# A minibinder against a bacterial HEAT repeat-containing protein

A tyrosine stands out at this site on a bacterial HEAT repeat-containing protein, lying where the second and fourth helices of a 93-residue minibinder both reach the target. It offers a broad ring for nonpolar contact and a hydroxyl for hydrogen bonding.

Target sequence: MRISENIELLRDKDANIAYKALKELIEVSKSSNEVYTYVNDFIEMMHDENSYVRGRGLRLLAYNAKWDKSNKINECIDEYLSHFEDDKPIISRGCIQDSVLIAKAKPELSAKIMVALETFDRIYQDSMQSLIYRDRKTAANKIRQGEE

Starting binder: SLRRLARRMERAAYDYDEDAFKELADEAEVKEGLDSRELHALVLRVLIRALERRLAAGDKDAKKKLGNMAALFDELFPGDGEHEEVSKAFIRR

Folding the sequences together gives this model.
Amino acid sequence: MRISENIELLRDKDANIAYKALKELIEVSKSSNEVYTYVNDFIEMMHDENSYVRGRGLRLLAYNAKWDKSNKINECIDEYLSHFEDDKPIISRGCIQDSVLIAKAKPELSAKIMVALETFDRIYQDSMQSLIYRDRKTAANKIRQGEE
Amino acid sequence: SLRRLARRMERAAYDYDEDAFKELADEAEVKEGLDSRELHALVLRVLIRALERRLAAGDKDAKKKLGNMAALFDELFPGDGEHEEVSKAFIRR
Repeated sequence: MRISENIELLRDKDANIAYKALKELIEVSKSSNEVYTYVNDFIEMMHDENSYVRGRGLRLLAYNAKWDKSNKINECIDEYLSHFEDDKPIISRGCIQDSVLIAKAKPELSAKIMVALETFDRIYQDSMQSLIYRDRKTAANKIRQGEE
Repeated sequence: SLRRLARRMERAAYDYDEDAFKELADEAEVKEGLDSRELHALVLRVLIRALERRLAAGDKDAKKKLGNMAALFDELFPGDGEHEEVSKAFIRR
């Protein structure tokens, strides 16, 4: 399926369709910059009221960080990192986990990402909070190893 | 216990309560120590049981709705490629 069609399907109400589109776009992003052409769509998606659309945009930003020669991600990094305190804990977890990809692709952002990982203080009132603590530690450790 | 947690997950799936379902999946990983393969097997079993109950109750949209829950689970709990995704296995049933 064409990349442009998969971009549209990221907002599909059928979760099977949207998830298949996300997986295809992520897979292309591993070896090609073609998906990065839509980086502005991903930046817009991170503000979507639907948390799954928001999470898909955030994920695709991270997987395309290695293609971000124009530094669009650098320009919105504060907005990206604000999602460590997203209203939905599942989005927080995804951003924390994926921030390692951004730090690896853009070493100039590593210190800012590390500060955010170590200092955000939102506490969720559900079972995912313990996973968030684990995710923060894991991401920080991976970034420290990559800084060597 | 894992049995009690599995019954709660089945109730959440039967009720189409995606938020409760994913919270219980997190709980299974954290409190019961399931690895990715074990978690995916549990989730698949729970969704199939919820499907059987919904179909018996005459809910002809159940496969689509529970299939959507399976896809959302895979999105949040991606495997490492060593086992089949829940959404793919569920649709085949």

That tyrosine is the target's Y52. Binder helix 4 also meets the target's A15, N16, Y19 and R56, while helix 2 reaches its R93, M128 and L131. All structures and changes in binding here are computed from models of the interface, and none is measured. Each variant makes one substitution in the parent, meaning the best binder so far.

## 1. D74->F

D74->F is predicted to weaken binding. In the parent, D74 on helix 4 lies against the target's Y19 and hydrogen-bonds to it through the binder backbone. Phenylalanine could in principle do the same, but the variant cannot be placed reliably on the target, so the cause is unclear. D74 stays.

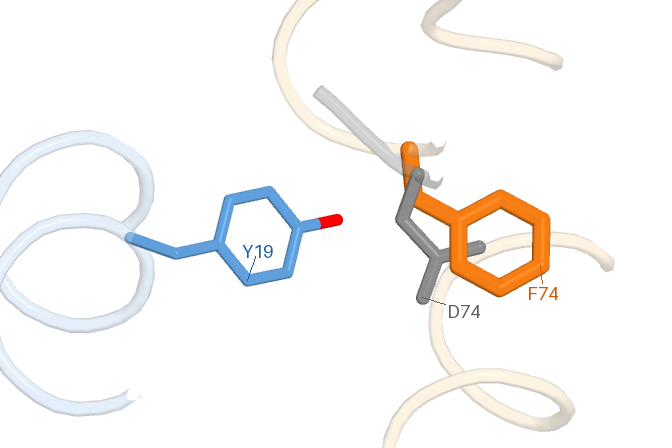
D74->F beside the target's Y19, with the old side chain in gray, the new one in orange and the target in blue. Dashes in these pictures mark polar contacts in a single prediction; a bond that most other predictions lack is treated as absent in the text.

## 2. E85->K

The E85->K form of the binder is expected to grip the target less tightly. From a binder loop, E85 rests on the target's Y19, hydrogen-bonds to it and forms a salt bridge with the target's K23. The variant has no dependable pose, but lysine would plausibly turn that attraction into repulsion. It is set aside.

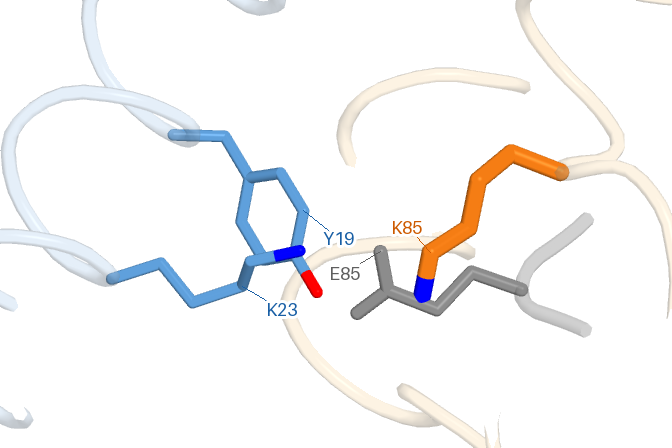
E85->K with the target's Y19 and K23.

## 3. N68->L

Given N68->L, predicted binding drops. N68 on helix 4 touches the target's A15 and hydrogen-bonds to its backbone and to neighboring N16. Leucine is similar in size but lacks the amide. With the variant's placement uncertain, we cannot tell whether polarity or shape is responsible. The parent keeps asparagine.

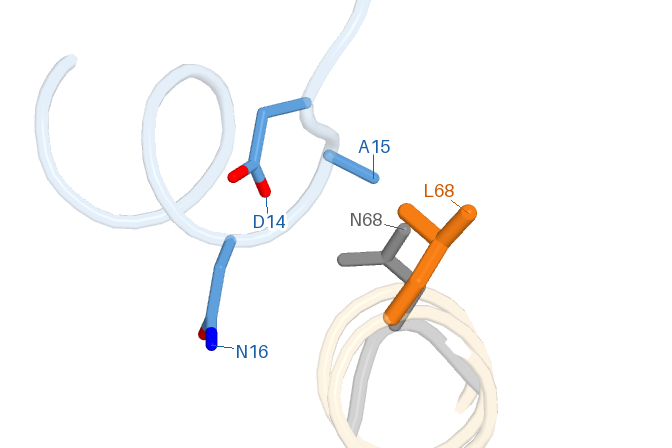
N68->L with the target's D14, A15 and N16.

## 4. D74->K

For the D74->K variant, computed affinity falls relative to the parent, which stands. A long, positive side chain replaces the short acid against the target's Y19. Repulsion from the target's nearby K23 is conceivable, but it would not explain the phenylalanine result, and the modelled complex is too uncertain to test the idea.

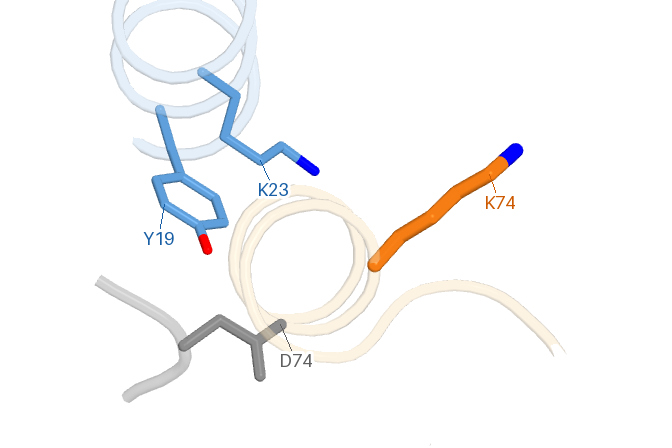
D74->K laid onto the parent's pose, with the target's Y19 and K23.

## 5. E85->V

E85->V appears detrimental to modelled binding and is dropped. Again no trustworthy arrangement emerges, but valine can supply neither the salt bridge to the target's K23 nor a side-chain hydrogen bond to its Y19. Since valine is neutral, simply losing the carboxylate seems enough to hurt.

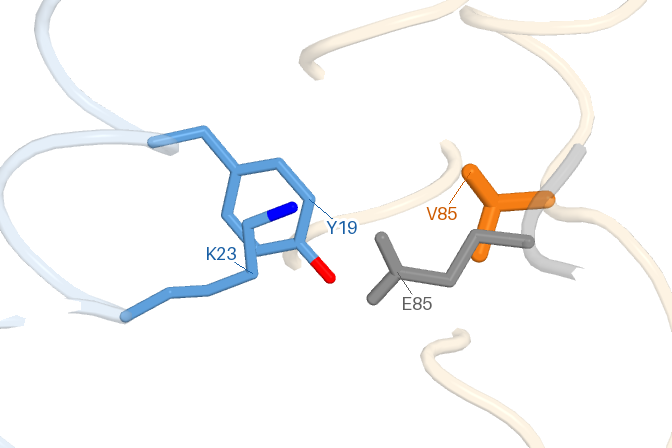
E85->V with the target's Y19 and K23.

## 6. E85->R

E85->R weakens predicted binding and leaves the binder's position in doubt. Arginine can lie against an aromatic ring such as the target's Y19, but it cannot pair with the target's K23. Taken with lysine and valine, this suggests that the loop needs its acid, and E85 remains.

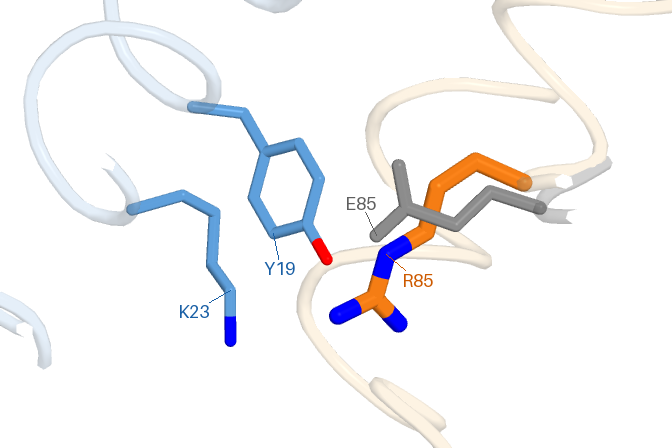
E85->R with the target's Y19 and K23.

## 7. L76->F

The L76->F form is predicted to grip the target more tightly. L76 on helix 4 sits against the target's Y52 and I90, and phenylalanine keeps those partners while also reaching I91. The larger ring probably fills this hydrophobic patch better, outweighing the loss of a hydrogen bond from binder N68 to the target's N16. This variant becomes the parent.

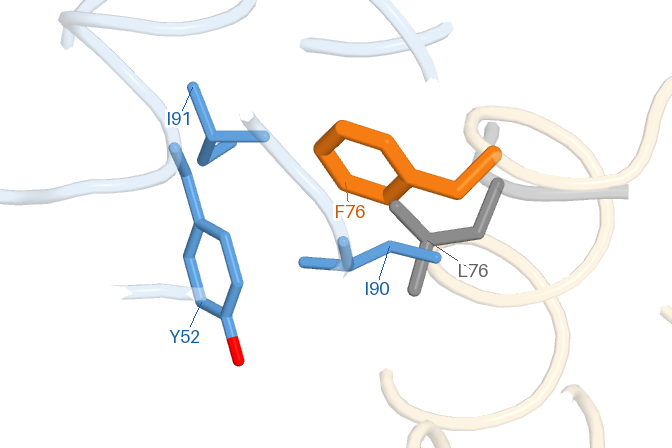
L76->F with the target's Y52, I90 and I91.

## 8. L72->H

With L72->H, computed binding stays about level. Like the leucine on helix 4, histidine touches the target's A15 and Y52, and it adds a hydrogen bond to Y52. Meanwhile, binder N68 loses its bond to the backbone of the target's N16. Gain and loss may cancel, and L72 is retained.

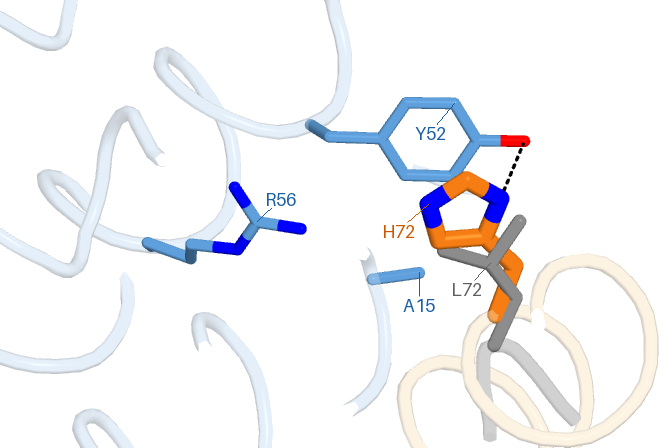
L72->H with the target's A15, Y52 and R56.

## 9. K22->F

For the K22->F variant, predicted affinity rises sharply. K22 on helix 2 leans on the target's Y52 and hydrogen-bonds to it. Phenylalanine gives up that bond but contacts both Y52 and I90, joining binder F76 on the same patch. Burying a ring here is likely much more favorable than confining a charged amine, even though binder N68 loses its bond to the target's N16 backbone. F22 is carried forward.

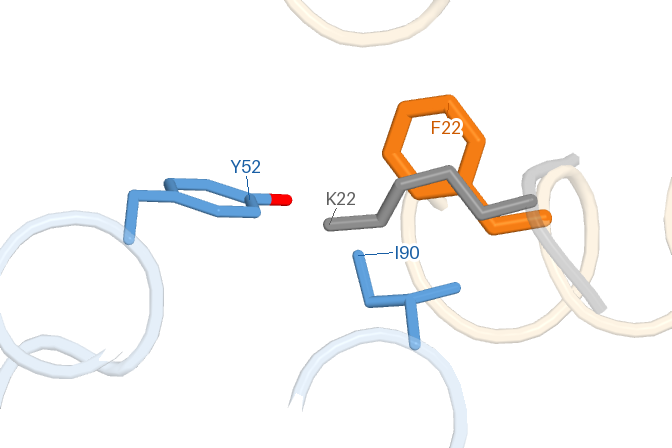
K22->F with the target's Y52 and I90.

## 10. K31->Y

K31->Y appears largely inconsequential for predicted binding. K31 on helix 2 touches the target's S127, and tyrosine keeps the contact while adding a hydrogen bond to that residue's backbone. Such a bond may do little more than replace one to water. The parent is unchanged.

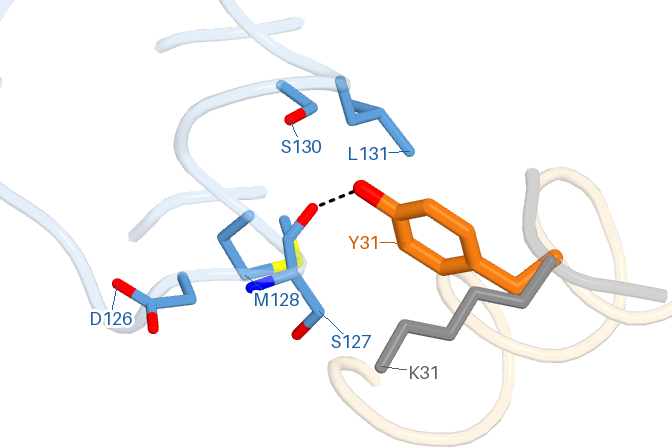
K31->Y with the target's D126, S127, M128, S130 and L131.

## 11. D26->A

D26->A improves computed binding. D26 on helix 2 forms a salt bridge with the target's R93 and lies against its M128 and L131, whereas alanine sits against S127 and M128. Its neighbors adjust too: binder E29 gives up its own bridge to R93 and meets L131, and binder V30 gains the target's S127 and S130.

The small side chain probably lets the helix settle more snugly and spares the cost of stripping water from a carboxylate beside nonpolar residues. That seems worth more than the salt bridges, and A26 joins the parent.

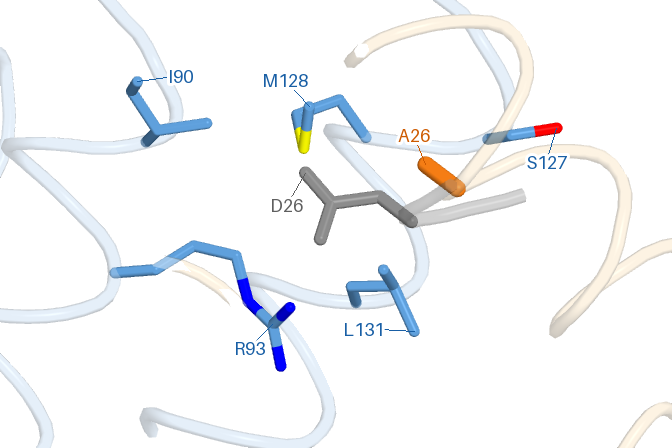
D26->A with the target's I90, R93, S127, M128 and L131.

## 12. D74->L

The D74->L form is expected to hold the target less tightly. Leucine still touches the target's Y19, but the backbone hydrogen bond is gone, and binder E85 loses its hold on the target's Y19 and K23. Aspartate may therefore help position the local backbone and the loop, which would also fit the phenylalanine and lysine results. D74 is kept.

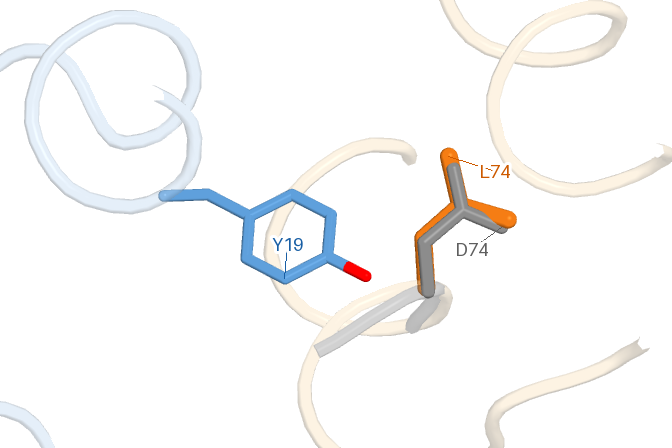
D74->L with the target's Y19.

## 13. N68->I

Given N68->I, modelled binding stays roughly level. In the current parent, N68 touches the target's D14 and A15 and hydrogen-bonds to the backbone of A15 and N16. Isoleucine retains only D14. Binder D74 and E85 also lose their hydrogen bonds to the target's Y19, and binder E75 leaves the target's L22. The contacts do not explain why this costs so little when leucine, in an earlier parent, fares worse. N68 stays.

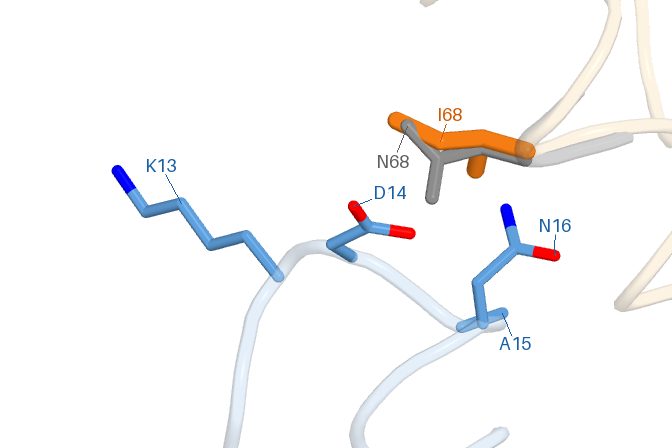
N68->I with the target's K13, D14, A15 and N16.

## 14. E18->I

For the E18->I variant, predicted affinity is about that of the parent. E18 on helix 2 lies against the target's Y52 and hydrogen-bonds to it, while isoleucine only grazes it. Binder F22 also slips off Y52, but binder E23 gains a bond to the target's S127 backbone, and binder F77 moves from the target's I90 to M128. The rearrangement may offset the losses, and E18 is retained.

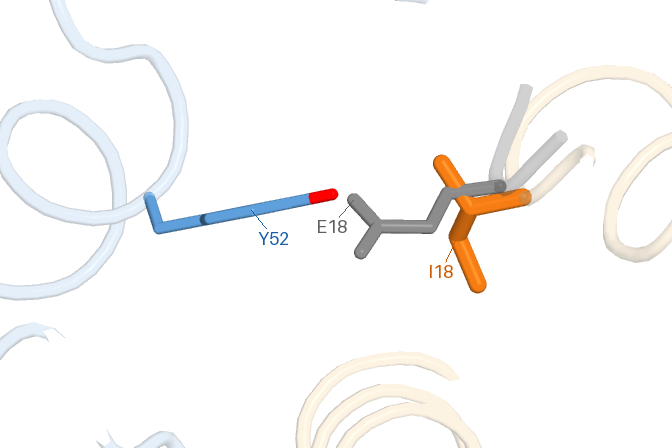
E18->I with the target's Y52.

## 15. E75->I

E75->I appears severely detrimental to computed binding. From helix 4, E75 extends along the target's Y19, L22 and R56 and forms a salt bridge with R56. Isoleucine reaches only Y19. Binder F22, G67 and A71 lose contact with the target's Y52, N16 and A15, respectively, and new contacts, including a bond from the binder's F76 backbone to the target's R93, do not compensate. Glutamate's reach and charge probably both matter, and the parent keeps it.

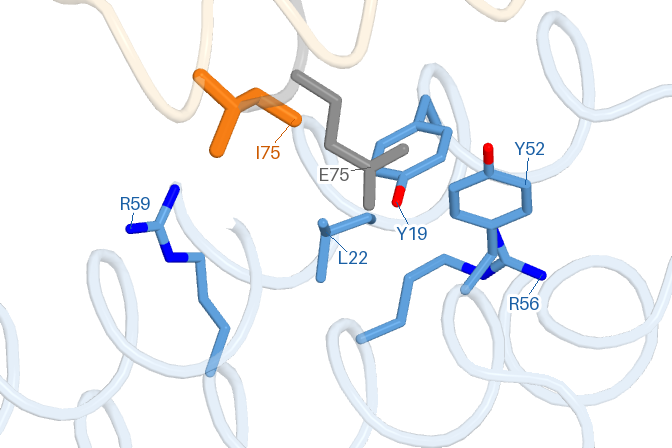
E75->I with the target's Y19, L22, Y52, R56 and R59.

## 16. N68->Y

N68->Y is predicted to weaken binding greatly. Tyrosine still touches the target's D14 and A15 but loses asparagine's hydrogen bonds to the target backbone. Binder G67 loses its bond to the target's N16 and binder F22 leaves Y52, although binder E23 gains a bond to the target's S127 backbone. Since isoleucine is tolerated without the amide, the likelier problem is shape, with the bulky ring shifting the binder. The substitution is not kept.

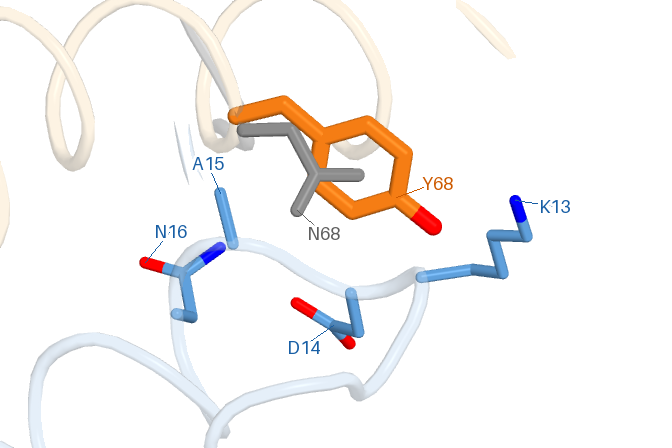
N68->Y with the target's K13, D14, A15 and N16.

## What this target wants from a binder

The best design of the series carries K22->F + D26->A + L76->F. Its predicted binding is far better than that of the starting binder, and its interface is modelled with confidence.

Final binder: SLRRLARRMERAAYDYDEDAFFELAAEAEVKEGLDSRELHALVLRVLIRALERRLAAGDKDAKKKLGNMAALFDEFFPGDGEHEEVSKAFIRR

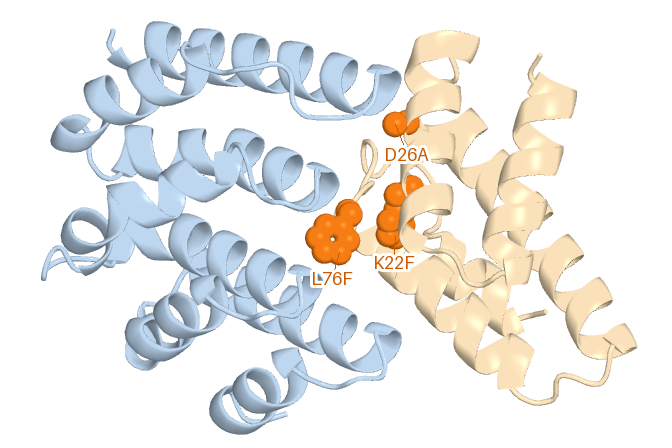
The final complex, with the target in pale blue, the binder in pale orange and the side chains changed by K22->F + D26->A + L76->F as orange spheres.

The predictions favor phenylalanine at binder positions 22 and 76, covering the target's hydrophobic patch of Y52, I90 and I91, with position 22 giving the larger gain. At binder position 26 they favor a small, uncharged side chain against the target's S127 and M128, even at the expense of salt bridges to its R93.

Around the target's Y19, they favor keeping the binder's acids: E75 paired with the target's R56, E85 paired with its K23, and D74 against the ring. Hydrophobic replacements there are best avoided, above all at 75, as are positive charges at 74 and 85. Binder position 68 suits asparagine and tolerates isoleucine, while leucine and especially tyrosine are disfavored. Binder position 18 accepts isoleucine in place of its acid, and the extra hydrogen bonds tried at 31 and 72 bring no clear predicted gain.